# Shaping a nanobody against TRAP

An arginine stands on a helix of TRAP, a signal transduction protein from Bacillales. Its charged tip can form salt bridges and hydrogen bonds, while its long stem offers a surface for packing.

Target sequence: MIKAVNTIRIKKGTADEIAEKFNKAKSVHTFDGFVLMEVLIKENTEEFDEIQVCTTWEDHASFEAWRESRATRKAHEAQNNPKDDKAESPILGTELTTYEVHVQHHPAG

Starting nanobody: QVQLQESGGGLVQAGGSLRLSCAASGSVISSNFFGWYRQAPGKQREFVAISEDSIAKYAGSVKGRFTISRDNAKNTVYLQMNSLEPEDTAVYYCNVDIFFFEYWGQGTQVTVSA

A model of the two together, with the target as the first chain:
Amino acid sequence: MIKAVNTIRIKKGTADEIAEKFNKAKSVHTFDGFVLMEVLIKENTEEFDEIQVCTTWEDHASFEAWRESRATRKAHEAQNNPKDDKAESPILGTELTTYEVHVQHHPAG
Amino acid sequence: QVQLQESGGGLVQAGGSLRLSCAASGSVISSNFFGWYRQAPGKQREFVAISEDSIAKYAGSVKGRFTISRDNAKNTVYLQMNSLEPEDTAVYYCNVDIFFFEYWGQGTQVTVSA
């Protein structure tokens, strides 16, 4: 079981707005091997806001299959109708980190 | 704010090679899809190549001739273009998509003479 964490640095004051956009993203949970998605807003930030888009998968193969599907869709979308140019985006930087989920505890019954 | 700047275009004879570069002003290429697109005069912008981590996909017309790559330390992506043909003549754009936001460079002209 793996957890992929996308850490996104964004313009201060924009975290709630950006995190809310993930409420409309509904396709990832339909992929084989998907376990969980969480969007986290970091507390007590100074110069930047930070969110983490976290997805948990049964294995690396499931995660890679989802990424491969995204790459195919992006290639087709860009060829047919390029996305609108946006002059003002709050994104300042991103980093992806993957972790092995070694131990989990759940509520007892 | 993330900004992209292409370079490396120019005039080259058919059969020649060029290497395009795209420098990003933020640390954004290691975890996002970045791509190369091109637009010839009077035509729609078309897909050339896209990459994320170990994934790379190419348009059929350039597969085997073009290679997309990156240098995370320099926050720069590349397009190595070999065996160039006159049909490759276009303005080449780099792009990165970060979730709901897309960024485009200004473009660099590639002209391939017969």

Numbering runs sequentially along each chain, without an antibody scheme. All structures and binding effects here are computed, and none has been tested experimentally.

The arginine is target R67, initially paired with E52 and D53 of the binder's CDR2. CDR1 lies along the target strand around T94, and CDR3 covers a hydrophobic patch including target I8, F22 and I91. Each candidate edits the incumbent, the best binder so far, and is compared with it.

## 1. S31G and F33Y

With S31G and F33Y in CDR1, the modelled interaction gets stronger. Y33 keeps the ring's packing on target R70 and A71 and adds a hydrogen bond to the R67 backbone. G31 gives up serine's hydrogen bond to target T94, but neighbouring binder S30 gains one to the L96 backbone. Glycine may let the loop settle, though neither edit is tested alone. Both carry forward.

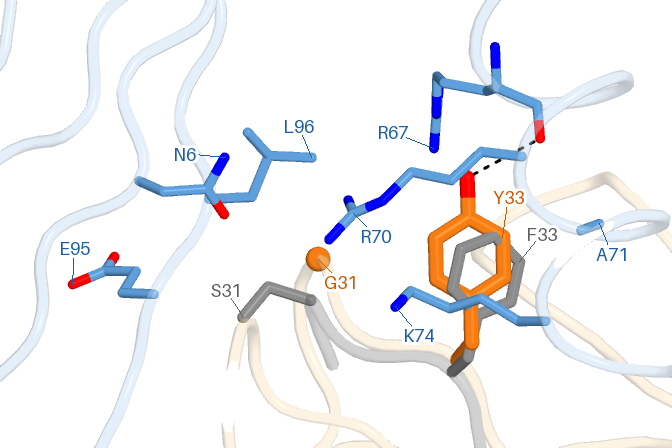
F33Y and S31G near target R67, R70, A71 and L96, with old side chains gray, new ones orange and target residues blue. Each close-up shows one of several predicted models, with close polar atoms joined by dashes; the text goes by what most predictions agree on, which may be fewer bonds.

## 2. F99Y and Y103F

The CDR3 edits F99Y and Y103F come out behind in the prediction. Y99 still packs on target N6, I8, F22 and V53 and adds a hydrogen bond to N6. F103 stays against target S89 but cannot hydrogen-bond to it. That loss, or the cost of placing a hydroxyl in a largely nonpolar pocket, could explain the result.

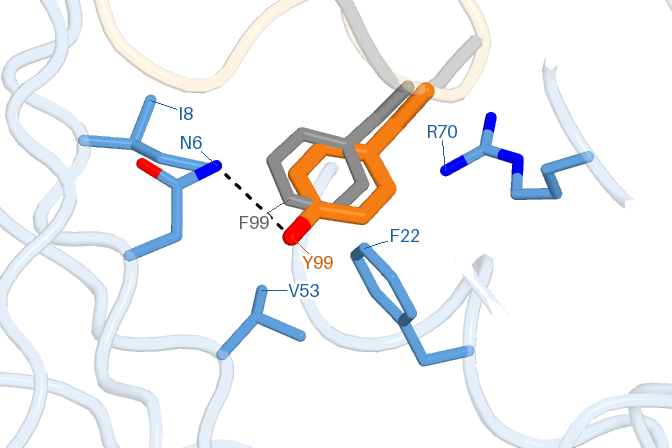
F99Y among target N6, I8, F22 and V53.

## 3. S30M and F100W

Combining S30M in CDR1 with F100W in CDR3 is predicted to be deleterious. Methionine loses serine's hydrogen bond to the target L96 backbone and finds no lasting partner. W100 keeps target F22 but trades K21 for K26 and M37. The binder also shifts, suggesting that the extra bulk is awkward to accommodate.

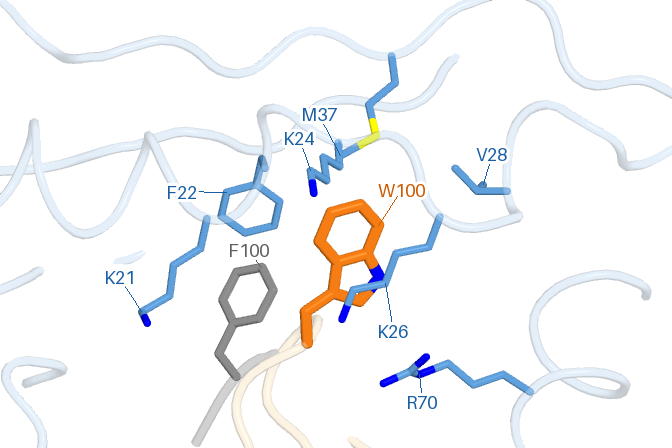
F100W near target K21, F22, K26 and M37.

## 4. E52W and S54G

The candidate carrying E52W and S54G in CDR2 is predicted to bind more tightly. W52 replaces a salt bridge to target R67 with packing on R67, E68 and A71, while binder G31 and Y33 gain hydrogen bonds to R67. Position 54, which only grazed target E64, now has no stable contact. A broad ring plausibly suits the stems of these helix residues, although glycine may contribute. This becomes the incumbent.

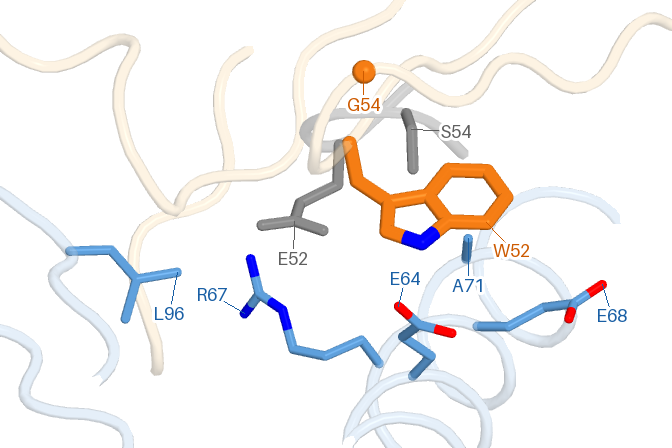
E52W and S54G beside target E64, R67, E68 and A71.

## 5. Y33K and D97E

After Y33K in CDR1 and D97E in CDR3, the modelled interaction gets much weaker. In the incumbent, Y33 rests on target R67, R70 and A71, and D97 forms salt bridges with R70 and K74. The candidate cannot be placed reliably, so its contacts are unknown. Repulsion of lysine by this positive surface is one possibility.

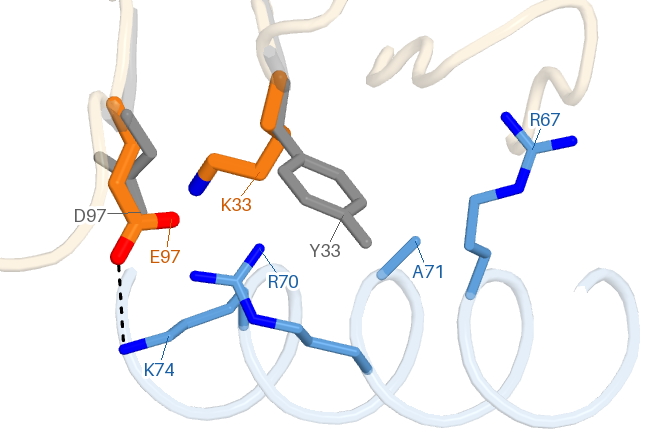
Y33K and D97E with target R67, R70, A71 and K74.

## 6. Y33F and I50P

Y33F with I50P in CDR2 falls far behind in the prediction. F33 touches target A71 and K74 but loses tyrosine's contacts with R67 and R70. P50 abandons isoleucine's packing on A71 and K74. Proline also lacks a backbone NH and may distort the binder's strand, but this pair alone cannot separate the effects.

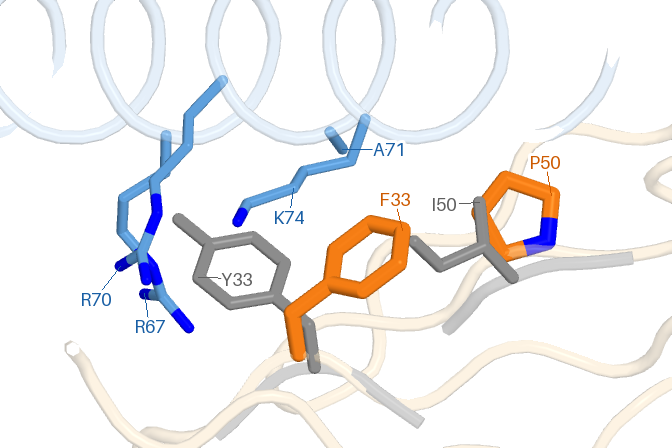
Y33F and I50P facing target R67, R70, A71 and K74.

## 7. D53Y and I98W

Introducing D53Y in CDR2 and I98W in CDR3 is predicted to be strongly deleterious. Y53 exchanges the salt bridge to target R67 for packing on F63, R67 and L96. W98 extends from target I91 to I8 and T94. Meanwhile, binder V2 loses I91 and S30 loses its L96 hydrogen bond, so the larger rings may displace useful neighbours.

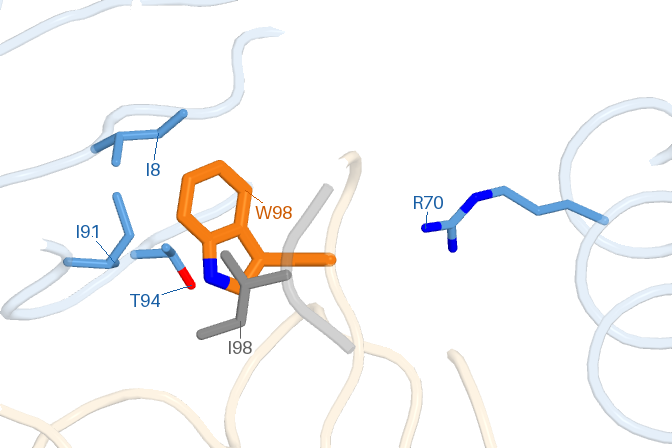
I98W near target I8, I91 and T94.

## 8. S30G and D53L

With S30G and D53L, the binder is predicted to bind far more weakly. G30 loses serine's contacts along target T94, E95 and L96. L53 touches L96 but gives up the R67 salt bridge. The binder moves, and its G31 and Y33 lose hydrogen bonds to R67. Loosening strand and helix contacts together may account for the drop.

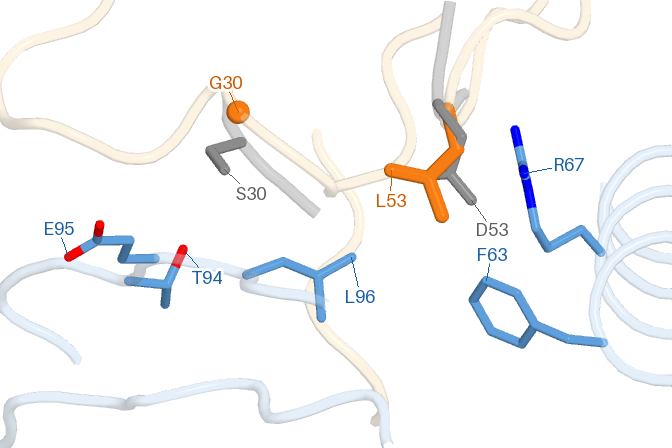
D53L and S30G near target R67, T94, E95 and L96.

## 9. N32T and Y33M

The CDR1 pair N32T and Y33M weakens the modelled interaction. T32 touches target T94 without asparagine's hydrogen bond. M33 packs on target R70, A71 and K74 but loses R67. Threonine may be too short for the bond, and flexible methionine may be a poor substitute for a flat ring.

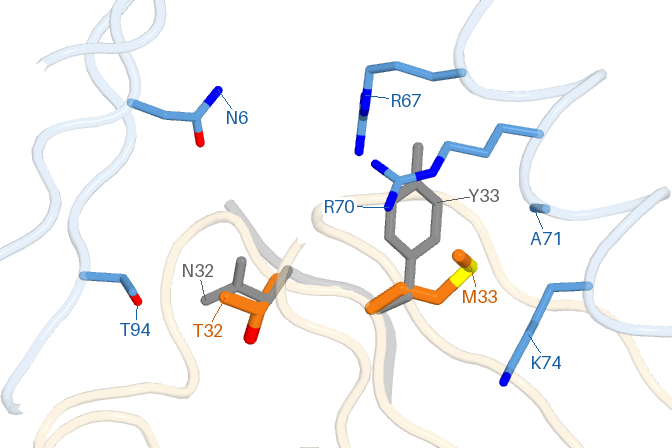
Y33M and N32T with target R67, R70, A71, K74 and T94.

## 10. S30D and D53I

Together, S30D and D53I are predicted to be roughly neutral. D30 keeps only faint contact with target T94 and L96. I53 replaces the R67 salt bridge with packing on target F63, R67 and L96, and binder F47 and F99 gain backbone hydrogen bonds to target Q79 and K74, respectively. Gains may offset losses, and the salt bridge appears dispensable in this combination. The incumbent stays.

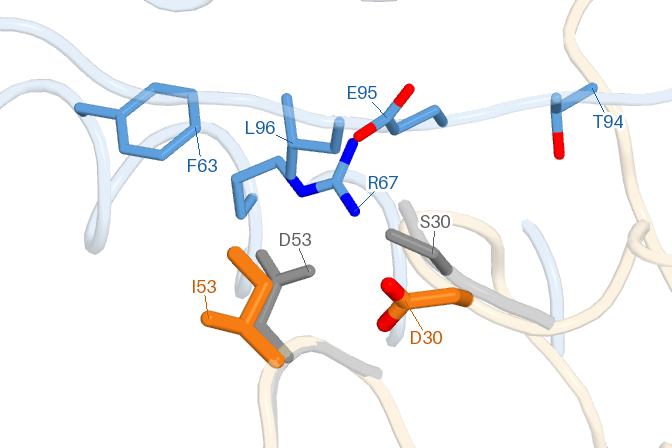
S30D and D53I near target F63, R67, T94 and L96.

## 11. G26S and Y33F

G26S and Y33F in CDR1 come out ahead in the prediction. Like glycine, S26 only brushes target L92. F33 gives up the hydrogen bonds to target R67 but packs across R67, R70, A71 and K74, while the binder G31 backbone gains a hydrogen bond to target N6.

The hydroxyl at 33 thus seems optional, which makes I50P the likelier problem in candidate 6. Serine might steady the loop, so the gain cannot be assigned to either edit. Both carry forward.

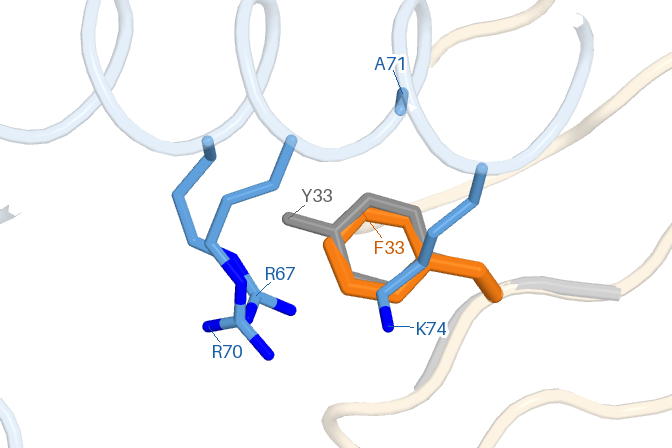
Y33F against target R67, R70, A71 and K74.

## 12. I50T and K57R

The CDR2 edits I50T and K57R make the modelled interaction much weaker. Isoleucine covered target A71 and A75, whereas smaller, polar threonine hardly reaches A71. R57 keeps the salt bridge to target E68 but loses lysine's hydrogen bond to T72. Preserving charge apparently does not suffice when the fit along the helix loosens.

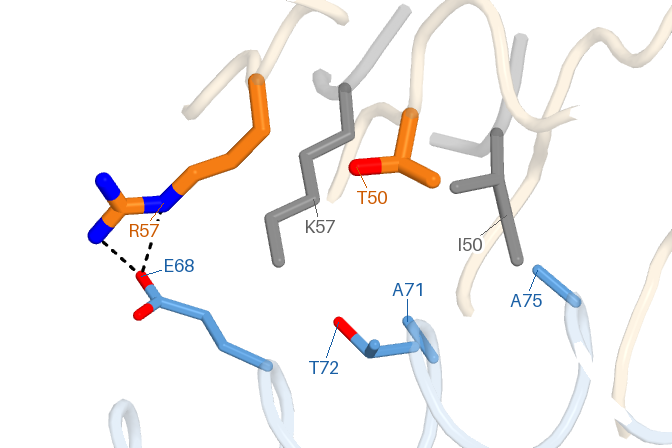
K57R and I50T beside target E68, A71, T72 and A75.

## 13. S27T and N32F

For S27T and N32F in CDR1, binding is predicted to be far weaker. T27 loses the backbone hydrogen bond to target T94 and merely skims L92 and G93. F32 packs on T94, but its side chain cannot supply asparagine's hydrogen bond. This stretch of strand seems to need polar pairing more than added bulk.

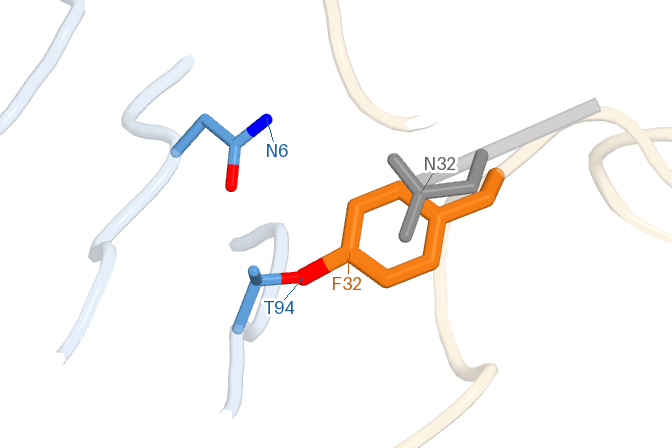
N32F near target N6 and T94.

## 14. S27D and F33L

Pairing S27D with F33L leaves the candidate far behind in the prediction. D27 preserves the backbone hydrogen bond to target T94. L33 retains target A71 and K74 but loses R67 and R70, and binder S30 loses its strand contacts. Leucine may cover too little of the helix, or aspartate may disturb CDR1.

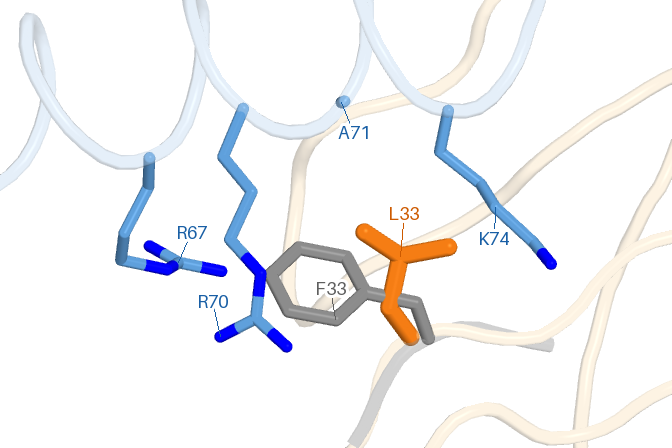
F33L facing target R67, R70, A71 and K74.

## 15. F33R and I98F

F33R with I98F is predicted to be highly deleterious. The edits replace a ring lying on target R67, R70, A71 and K74 and an isoleucine touching I91. No trustworthy arrangement emerges, so new contacts cannot be read. As with lysine in candidate 5, positive charge at 33 may be repelled, though both cases include a second edit.

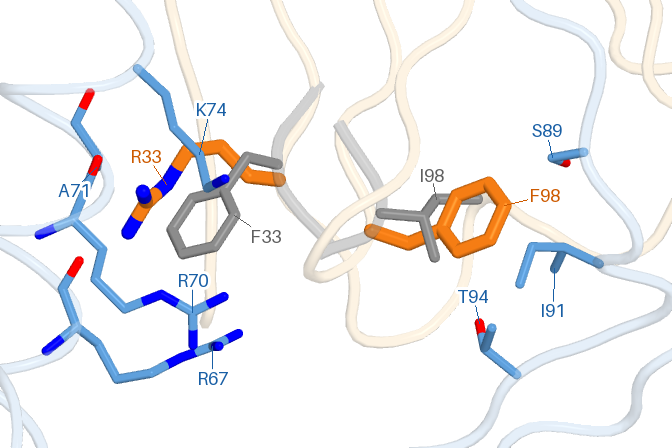
F33R and I98F laid onto the incumbent's pose, near target R67, R70, K74 and I91.

## 16. S26V and G31N

With S26V and G31N in CDR1, the modelled interaction weakens sharply. V26 packs on target L92, which serine scarcely reached. N31 keeps the backbone hydrogen bond to target R67 and gains a bond to L96, but loses the one to N6. Binder S30 also loses its contacts with target T94, E95 and L96, suggesting that larger residues reshape the loop.

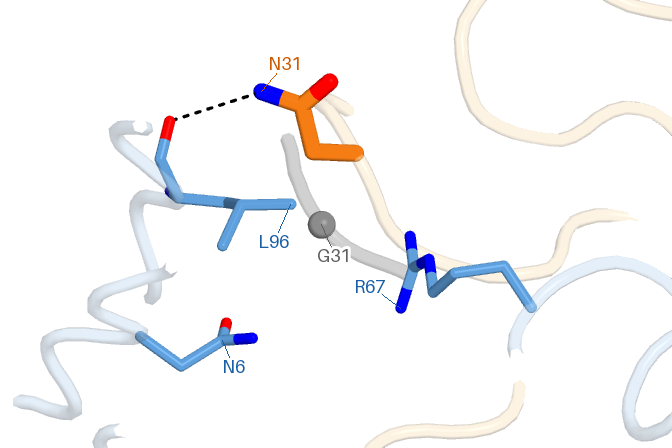
G31N among target N6, R67 and L96.

## 17. N32D and I98K

The candidate with N32D and I98K is predicted to bind much more weakly. D32 retains the hydrogen bond to target T94, while K98 largely loses isoleucine's packing on I91. Binder V2 also loses I91, and S27 its backbone bond to T94. Charge beside a hydrophobic patch is a plausible cause, though aspartate may share responsibility.

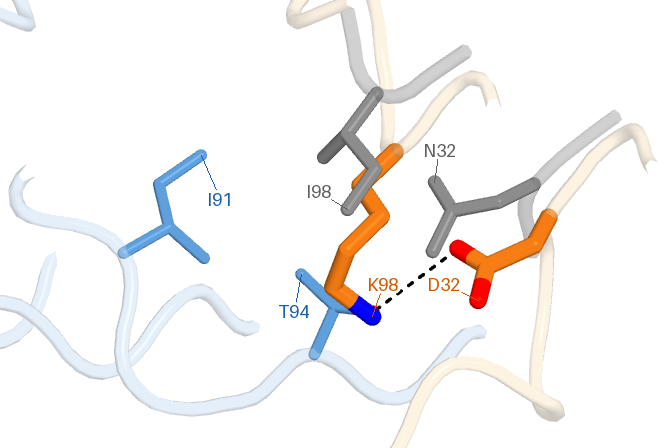
N32D and I98K near target I91 and T94.

## What the target favors

Candidate 11 is the best overall and is predicted to bind far more tightly than the start. It carries G26S, S31G, E52W and S54G, with position 33 back to phenylalanine.

Final nanobody: QVQLQESGGGLVQAGGSLRLSCAASSSVISGNFFGWYRQAPGKQREFVAISWDGIAKYAGSVKGRFTISRDNAKNTVYLQMNSLEPEDTAVYYCNVDIFFFEYWGQGTQVTVSA

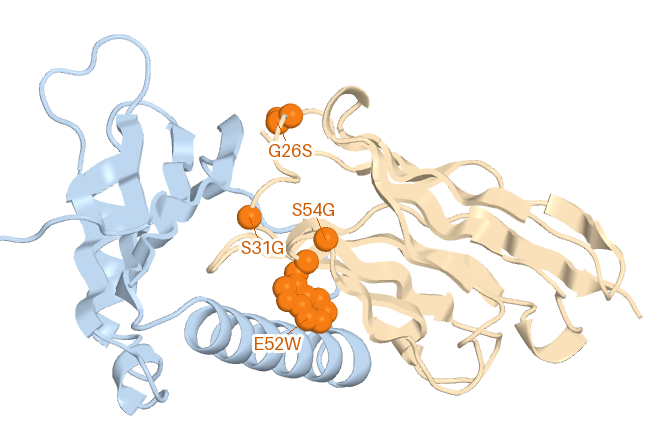
The final complex, with the target pale blue, the binder pale orange and side chains that differ from the start as orange spheres.

Because edits come in pairs, individual preferences remain inferences. Against the target's R67 helix, the predictions favor phenylalanine or tyrosine at binder position 33, tryptophan at 52 and isoleucine at 50. Binder K57 and D97 complement target E68 and K74. D53 pairs with R67, though isoleucine is tolerated there alongside S30D.

Along the target's T94 strand, the predictions favor a compact CDR1 that can hydrogen-bond, with S26, S27, S30, G31 and N32. Over the patch around target I8, F22 and I91, they favor the binder's hydrophobic I98, F99 and F100, with the unedited F101 alongside and Y103 bonding to target S89.

The predictions argue against positive charge at binder position 33, proline or threonine at 50, charge or large rings at 98, and bulk that disturbs CDR1's pairing with the strand.